# Shaping a nanobody against a bacterial DUF4325 domain

How does a binder grip a surface that is part oily, part charged and part bare backbone? This site on a bacterial DUF4325 domain-containing protein poses that problem across its helices, its loops and a strand near its N-terminus.

Target sequence: MNRINIATDFSRTPGARFVDDGPFSGEEFRLSILVPLFRDENDNSKIVIDLDGCAGFPTSFLEEAFGGIARDYGAKRCLDRFIFKSSEDPLLVEEITQYIKDAR

Starting nanobody (VHH): QVQLVESGGGLVQPGRSLRLSCAASGYTVSEYAIAWYRQAPGKQRELVASIFTFGRTNYADSVKGRFTISRDNGKNTVYLQMNSLKPEDTAVYYCNVIGREYWGQGTQVTVSS

The two are predicted to dock like this:
């Protein structure tokens, strides 16, 4: 089982959408951390995503990271693999799930 | 299977330097976000430094300015250069792919006054 706490493993202050927009972007998180976990198409193990501890999440960060990975590897696979933990802001789970479902 | 093997630890005096190595086999280090972690007795494991696939590095506040993470793609190895070592840096140091819950044996670093 893979486990990622964004605040401690990436940044307490996630940034904008693209690498070119600044540090700790949604694109950087997607390509550096999420893609390697999805690269093996036969790996369907669960991925725990802990959202607690960050100062907040730009909507563009979340959509690029999670909508982006779903566009590349499929929404169903992402929904089957991700386990979101967000006790500080439970509504983030619904928001992120919607970005995954809307990825086209 | 992916393996990461830590080496380079030892006993050193405060103010001295060590370089740790994280040799990878079974995959290419430039394709993963790799981090060094440490765990002192009785404490939780903490992230010390990370290097992302785009080359960006990040450091814990306690080591910023003293430690440098780097990657040598030709040797498929990630390094942690630790300068100005303090007794508080004493720990077992581990390298790992960010998000992976399997841990190696680590390498002991002891900074003794």
């Amino acid at each position: 089982m893979n486990r990622i706490n964004i605040a401690t493993d990436f940044s307490r202050t996630p940034g904008a959408r693209f690498v070119d927009d600044g540090p700790f972007s949604g694109e950087e998180f997607r390509l550096s951390i999420l893609v390697p976990l999805f690269r093996d198409e036969n790996d369907n193990s669960k991925i725990v995503i802990d959202l607690d501890g960050c100062a907040g999440f730009p909507t563009s960060f979340l959509e690029e990271a999670f909508g982006g990975i779903a566009r590349d590897y499929g929404a169903k696979r992402c929904l089957d693999r991700f386990i979101f933990k967000s006790s500080e802001d439970p509504l983030l789970v619904e928001e992120i799930t919607q970005y995954i479902k809307d990825a086209r | 299977q992916v393996q990461l093997v830590e080496s380079g630890g030892g006993l050193v005096q405060p103010g001295r330097s060590l370089r740790l190595s994280c040799a990878a086999s079974g995959y290419t280090v430039s394709e993963y976000a790799i981090a060094w972690y440490r765990q002192a007795p009785g404490k939780q494991r903490e992230l010390v430094a990370s290097i992302f696939t785009f080359g960006r590095t990040n450091y814990a506040d306690s080591v910023k300015g003293r430690f440098t993470i780097s990657r040598d793609n030709g040797k498929n190895t990630v390094y942690l250069q630790m300068n100005s070592l303090k007794p508080e840096d004493t720990a077992v140091y581990y390298c790992n792919v960010i998000g992976r819950e399997y841990w190696g044996q680590g390498t002991q670093v002891t900074v003794s006054s």

Numbering runs sequentially along each chain rather than by an antibody scheme. All structures and binding effects here are computed, and none has been tested experimentally. Each variant makes one replacement in the working design, the best sequence up to that point, and is compared with it.

## Glycine 99 to leucine

Q: Which binds more strongly, the starting design or its glycine 99 to leucine variant?

A: The starting design is predicted to, by far, and it stays. Gly99 in CDR3 forms a backbone-to-backbone hydrogen bond with the target's strand residue Arg3. With leucine, no reliable binding pose emerges. A side chain may crowd this close approach or disfavor a backbone shape that glycine allows.

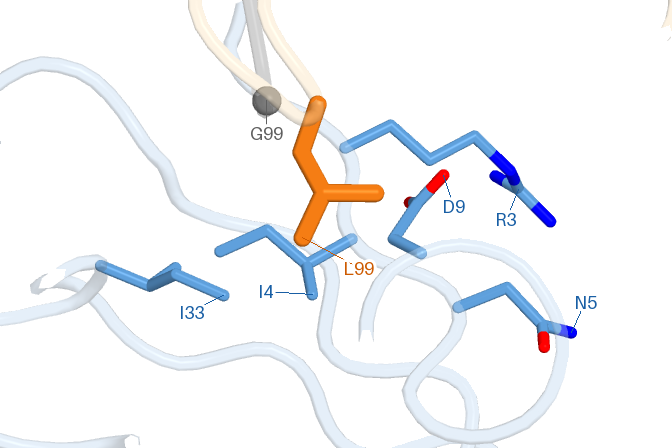
Glycine 99 to leucine, overlaid on the earlier pose near target Arg3, Asp9 and Ile33, with the old residue gray, the new orange and target residues blue. Throughout, dashed lines are the polar contacts of just the one model drawn; the text counts only contacts that most of the models share.

## Alanine 33 to glycine

Q: Does alanine 33 to glycine make this a better binder?

A: Yes, it is predicted to, and this becomes the working design. Ala33 in CDR1 rests against the target's Ser32 and hydrogen-bonds to it, backbone to backbone. Glycine gives up the packing but keeps the bond. The binder's Phe52 also gains contact with target Phe24 and Glu28, and its framework Leu47 with target Asp9. Removing the methyl group perhaps lets the surfaces settle closer.

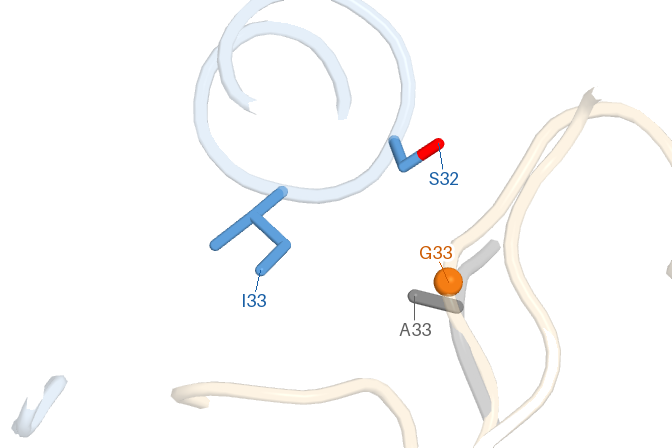
Alanine 33 to glycine, beside target Ser32 and Ile33.

## Phenylalanine 54 to valine

Q: After phenylalanine 54 to valine, does the nanobody bind more or less avidly?

A: Far less avidly, the prediction suggests, so phenylalanine stays. Its CDR2 ring lies against the target's helical Val19, Glu28 and Leu31, whereas the valine variant cannot be placed with confidence. Valine is also hydrophobic, but probably too short to span this patch.

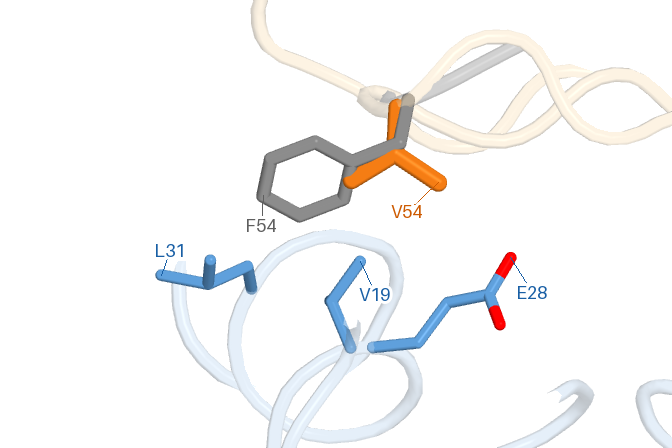
Phenylalanine 54 to valine, with target Val19, Glu28 and Leu31.

## Threonine 53 to valine

Q: Does threonine 53 to valine help the binder stick to the target?

A: Yes, predicted binding improves, and valine is carried forward. Thr53 in CDR2 packs against target Ser32 and hydrogen-bonds to it through both backbone and side chain. The similarly shaped valine loses only the side-chain bond. Elsewhere, the backbone of binder Glu31 gains a hydrogen bond to target Arg39, while binder Leu47 leaves Asp9. With the target's Leu31 nearby, a methyl group may suit this spot better than a hydroxyl that must shed water.

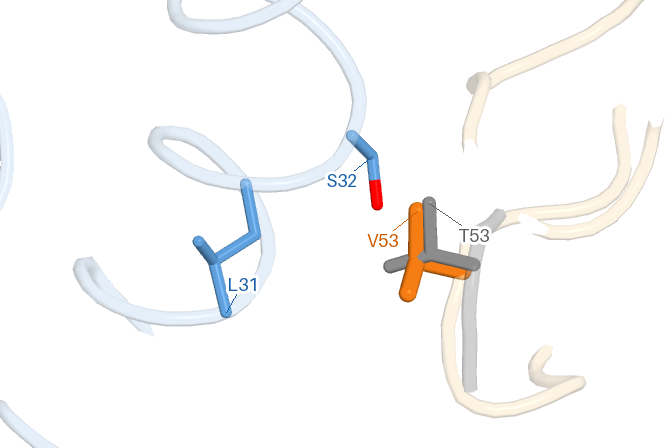
Threonine 53 to valine, beside target Leu31 and Ser32.

## Phenylalanine 54 to histidine

Q: Does phenylalanine 54 to histidine weaken or strengthen the association?

A: It greatly weakens the modeled association and is not kept. Histidine still meets target Val19 but loses phenylalanine's contacts with Glu28 and Leu31, and binder Asn58 comes away from target Phe24. Taken with the valine result, this suggests that the patch needs both size and hydrophobicity.

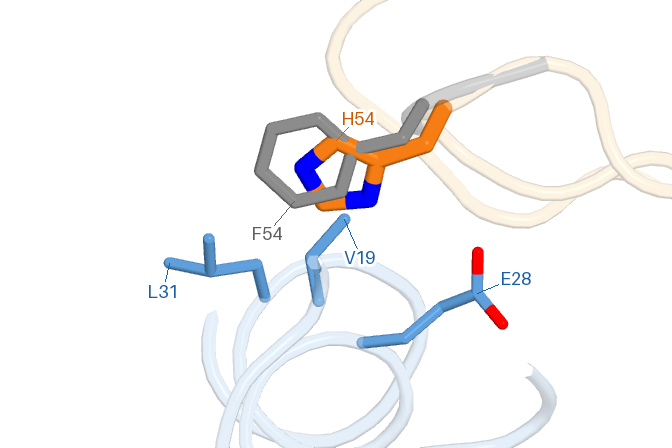
Phenylalanine 54 to histidine, with target Val19, Glu28 and Leu31.

## Glutamate 101 to tyrosine

Q: Which binds more strongly, the working design or its glutamate 101 to tyrosine variant?

A: The working design has the stronger predicted binding and stays. Glu101 in CDR3 rests on target Met1 and hydrogen-bonds to its backbone, while its own backbone bonds to target Asn2. Tyrosine keeps the packing and the Asn2 bond but loses the bond to Met1, and binder Asn58 loses touch with target Phe24. A neutral ring seems a poor substitute for a carboxylate at the target's N-terminus.

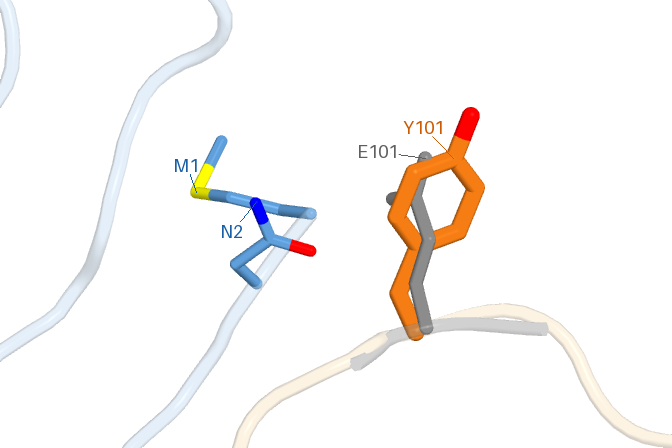
Glutamate 101 to tyrosine, beside target Met1 and Asn2.

## Asparagine 58 to tyrosine

Q: Does asparagine 58 to tyrosine make a better binder?

A: No, a worse one by prediction, so asparagine remains. Asn58 in CDR2 hydrogen-bonds to the backbone of target Phe10 and touches Phe24. Tyrosine keeps only the Phe24 contact. Binder Glu101 gains packing against target Asn2 and Arg3, but this apparently does not repay the loss of a well-placed amide.

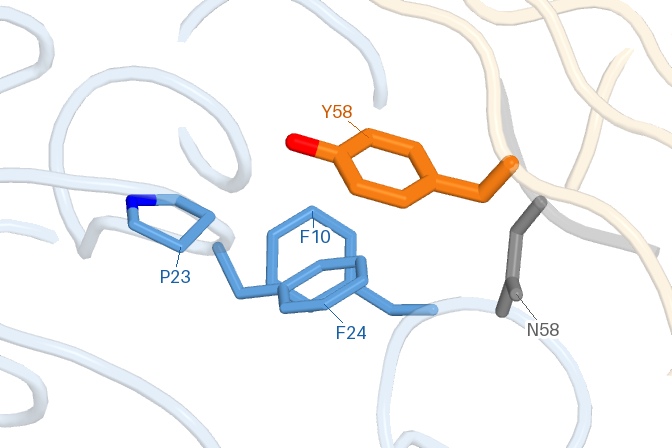
Asparagine 58 to tyrosine, with target Phe10, Pro23 and Phe24.

## Glycine 99 to leucine, with Gly33 and Val53

Q: In this background, does glycine 99 to leucine make binding more or less avid?

A: Much less avid, by the computed estimate, and glycine is retained. Gly99 still pairs with the backbone of target Arg3, while leucine again leaves the pose uncertain. The CDR1 and CDR2 replacements do not seem to ease the constraint on CDR3.

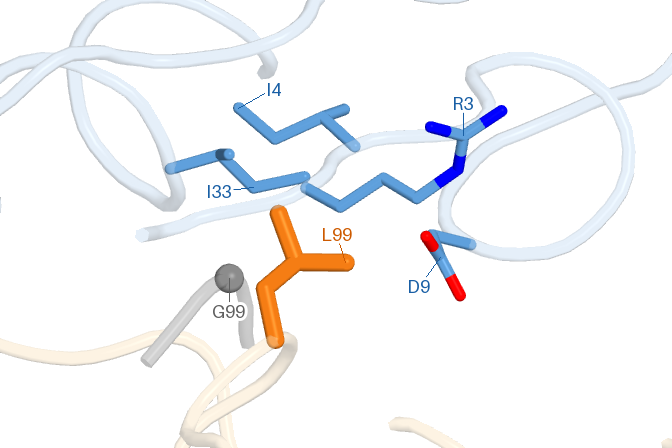
Glycine 99 to leucine, near target Arg3, Ile4, Asp9 and Ile33.

## Phenylalanine 52 to aspartate

Q: Does phenylalanine 52 to aspartate make the nanobody stick better?

A: No, it makes predicted binding far worse and is set aside. Phe52 in CDR2 nestles among the target's Phe10, Phe24, Glu28 and Ser32. The aspartate variant has no dependable pose. It removes a large nonpolar surface and would bring a negative charge near Glu28, both plausible costs.

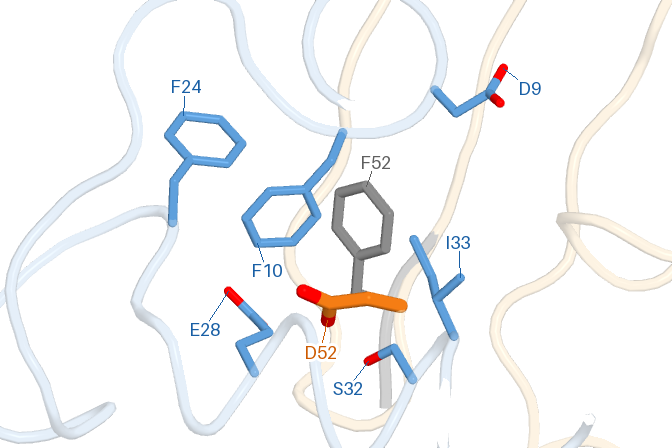
Phenylalanine 52 to aspartate, overlaid on the earlier pose among target Phe10, Phe24, Glu28 and Ser32.

## Glutamate 101 to threonine

Q: Does glutamate 101 to threonine weaken or strengthen the association?

A: It is expected to weaken it, so the working design is unchanged. Threonine preserves the hydrogen bond to the backbone of target Met1, but its packing shifts from Met1 to Asn2 and its backbone bond to Asn2 disappears. Binder Glu31 also loses its bond to target Arg39. Like tyrosine, threonine is neutral, which hints that charge matters here.

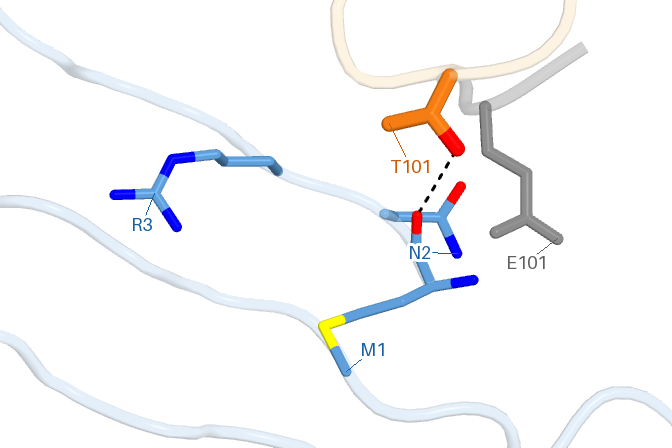
Glutamate 101 to threonine, with target Met1, Asn2 and Arg3.

## Phenylalanine 52 to histidine

Q: How does phenylalanine 52 to histidine compare with the working design?

A: The working design is predicted to bind much more strongly and stays. Phenylalanine's contacts with target Phe10, Phe24, Glu28 and Ser32 give way to a complex that cannot be modeled reliably. A smaller, polar ring appears inadequate beside the target's phenylalanines.

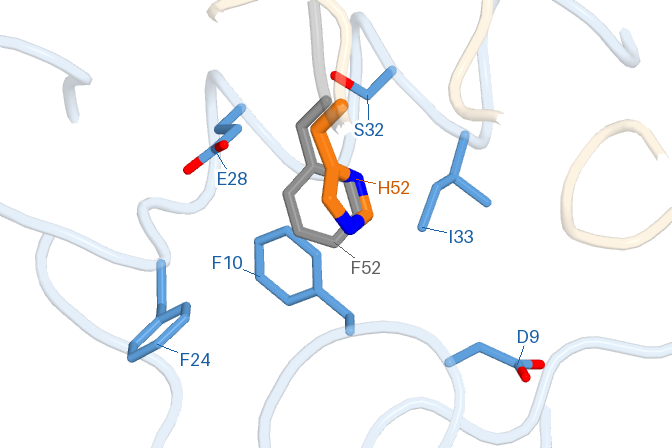
Phenylalanine 52 to histidine, among target Phe10, Phe24, Glu28 and Ser32.

## Glutamate 101 to aspartate

Q: Does glutamate 101 to aspartate make a better binder?

A: Yes, a far better one by prediction, and it becomes the working design. Aspartate keeps glutamate's packing on target Met1 and the hydrogen bonds to Met1 and Asn2, while binder Leu47 regains contact with target Asp9. The shorter side chain may hold the same charge in place with less loss of flexibility, though the contacts alone do not explain so large a gain.

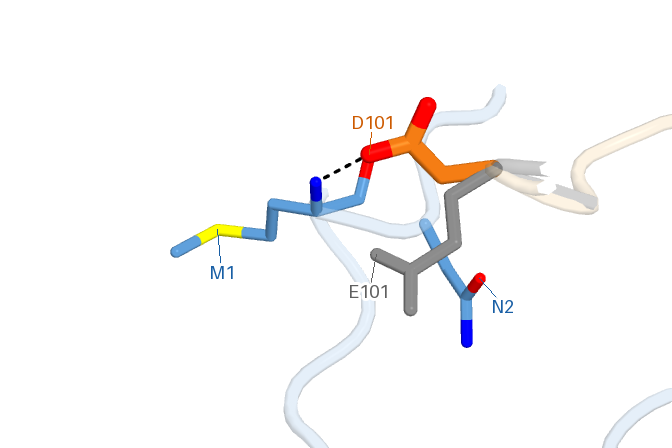
Glutamate 101 to aspartate, beside target Met1 and Asn2.

## Isoleucine 98 to threonine

Q: After isoleucine 98 to threonine, is binding more or less avid?

A: Apparently neither. Predicted binding is about the same, and isoleucine stays. Both residues pack from CDR3 against target Asp9 and Ile33. Both also branch at the beta carbon, and that shared shape may be enough for this partly polar, partly oily spot.

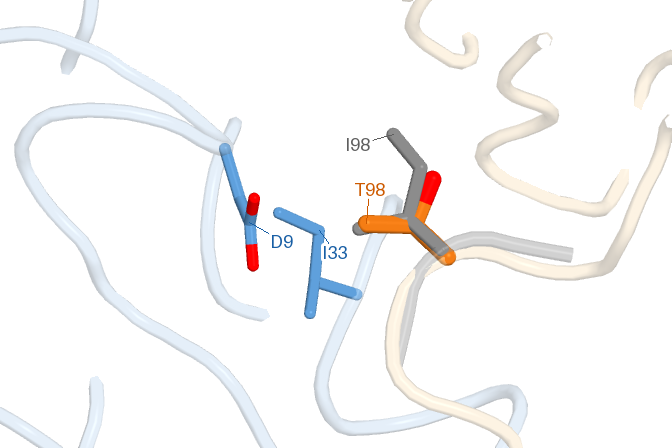
Isoleucine 98 to threonine, with target Asp9 and Ile33.

## Glycine 99 to leucine, with Asp101

Q: With Asp101 in place, does glycine 99 to leucine help the binder stick?

A: No, computed binding is much worse, and glycine remains. Its backbone bond to target Arg3 is present in the working design, but leucine once more yields no trustworthy pose. The same result across backgrounds points to a local constraint.

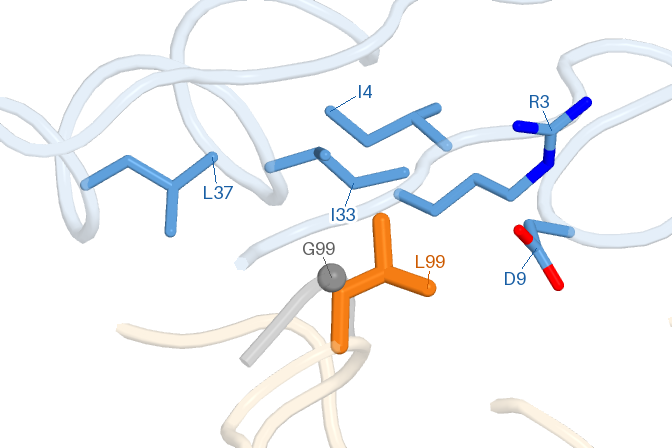
Glycine 99 to leucine, near target Arg3, Asp9, Ile33 and Leu37.

## Arginine 56 to tyrosine

Q: Does arginine 56 to tyrosine weaken or strengthen the association?

A: It weakens the predicted association, so arginine is kept. Arg56 in CDR2 lies along target Pro23, Phe24 and Glu28 and forms a salt bridge with Glu28. Tyrosine touches only Pro23. The backbone of binder Phe54 gains a hydrogen bond to Glu28, but binder Val53 loses contact with target Leu31. Arginine probably fits because it offers both a long packing surface and a complementary charge.

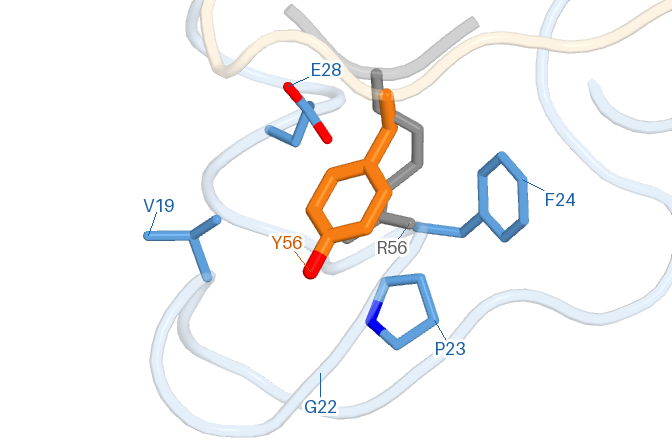
Arginine 56 to tyrosine, with target Pro23, Phe24 and Glu28.

## Phenylalanine 52 to arginine

Q: Which binds more strongly, the working design or its phenylalanine 52 to arginine variant?

A: The working design, by a wide predicted margin, and it stays. Phenylalanine packs against target Phe10, Phe24, Glu28 and Ser32, whereas arginine gives no credible pose, despite a charge opposite to that of Glu28. Acidic, basic and polar aromatic replacements all fare badly, suggesting that nonpolar ring packing is what counts.

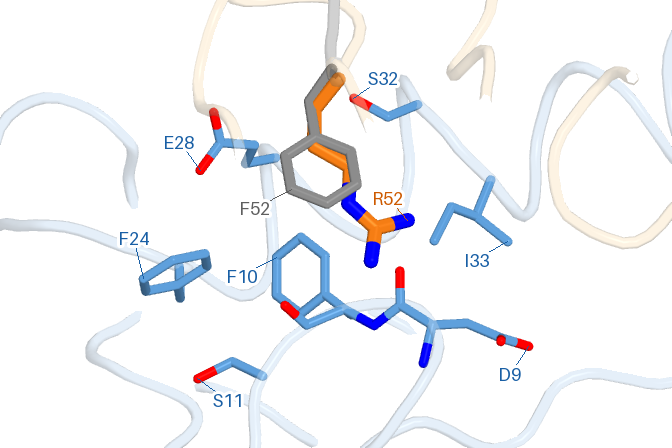
Phenylalanine 52 to arginine, overlaid on the earlier pose among target Phe10, Phe24, Glu28 and Ser32.

## What this target wants from a binder

The best design combines alanine 33 to glycine, threonine 53 to valine and glutamate 101 to aspartate. It is predicted to bind far better than the start, with a confidently modeled interface.

Final sequence: QVQLVESGGGLVQPGRSLRLSCAASGYTVSEYGIAWYRQAPGKQRELVASIFVFGRTNYADSVKGRFTISRDNGKNTVYLQMNSLKPEDTAVYYCNVIGRDYWGQGTQVTVSS

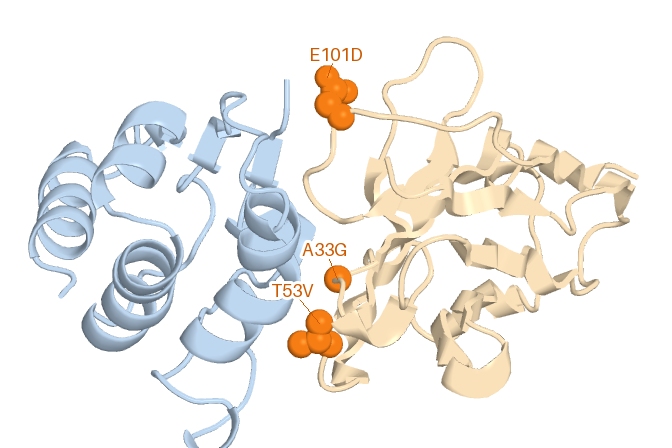
The whole final complex, with the target pale blue, the binder pale orange and side chains that differ from the start as orange spheres.

The predictions favor large, nonpolar rings in CDR2, with binder Phe52 against target Phe10 and Phe24, and binder Phe54 against target Val19 and Leu31. Around them, they favor valine at binder position 53, an arginine at 56 to pair with target Glu28, and an asparagine at 58 to reach the backbone of target Phe10.

Where the backbones meet, glycine is preferred, at binder position 33 opposite target Ser32 and at 99 opposite target Arg3. Binder position 101 does best with a short acid at the target's N-terminus, while 98 accepts isoleucine or threonine. The binder's Glu31 and Tyr32 contact target Arg39 but were never varied.

The modeled results argue against smaller or polar residues at binder positions 52 and 54, leucine at 99, a neutral side chain at 101, and trading the polar partners at 56 and 58 for tyrosine.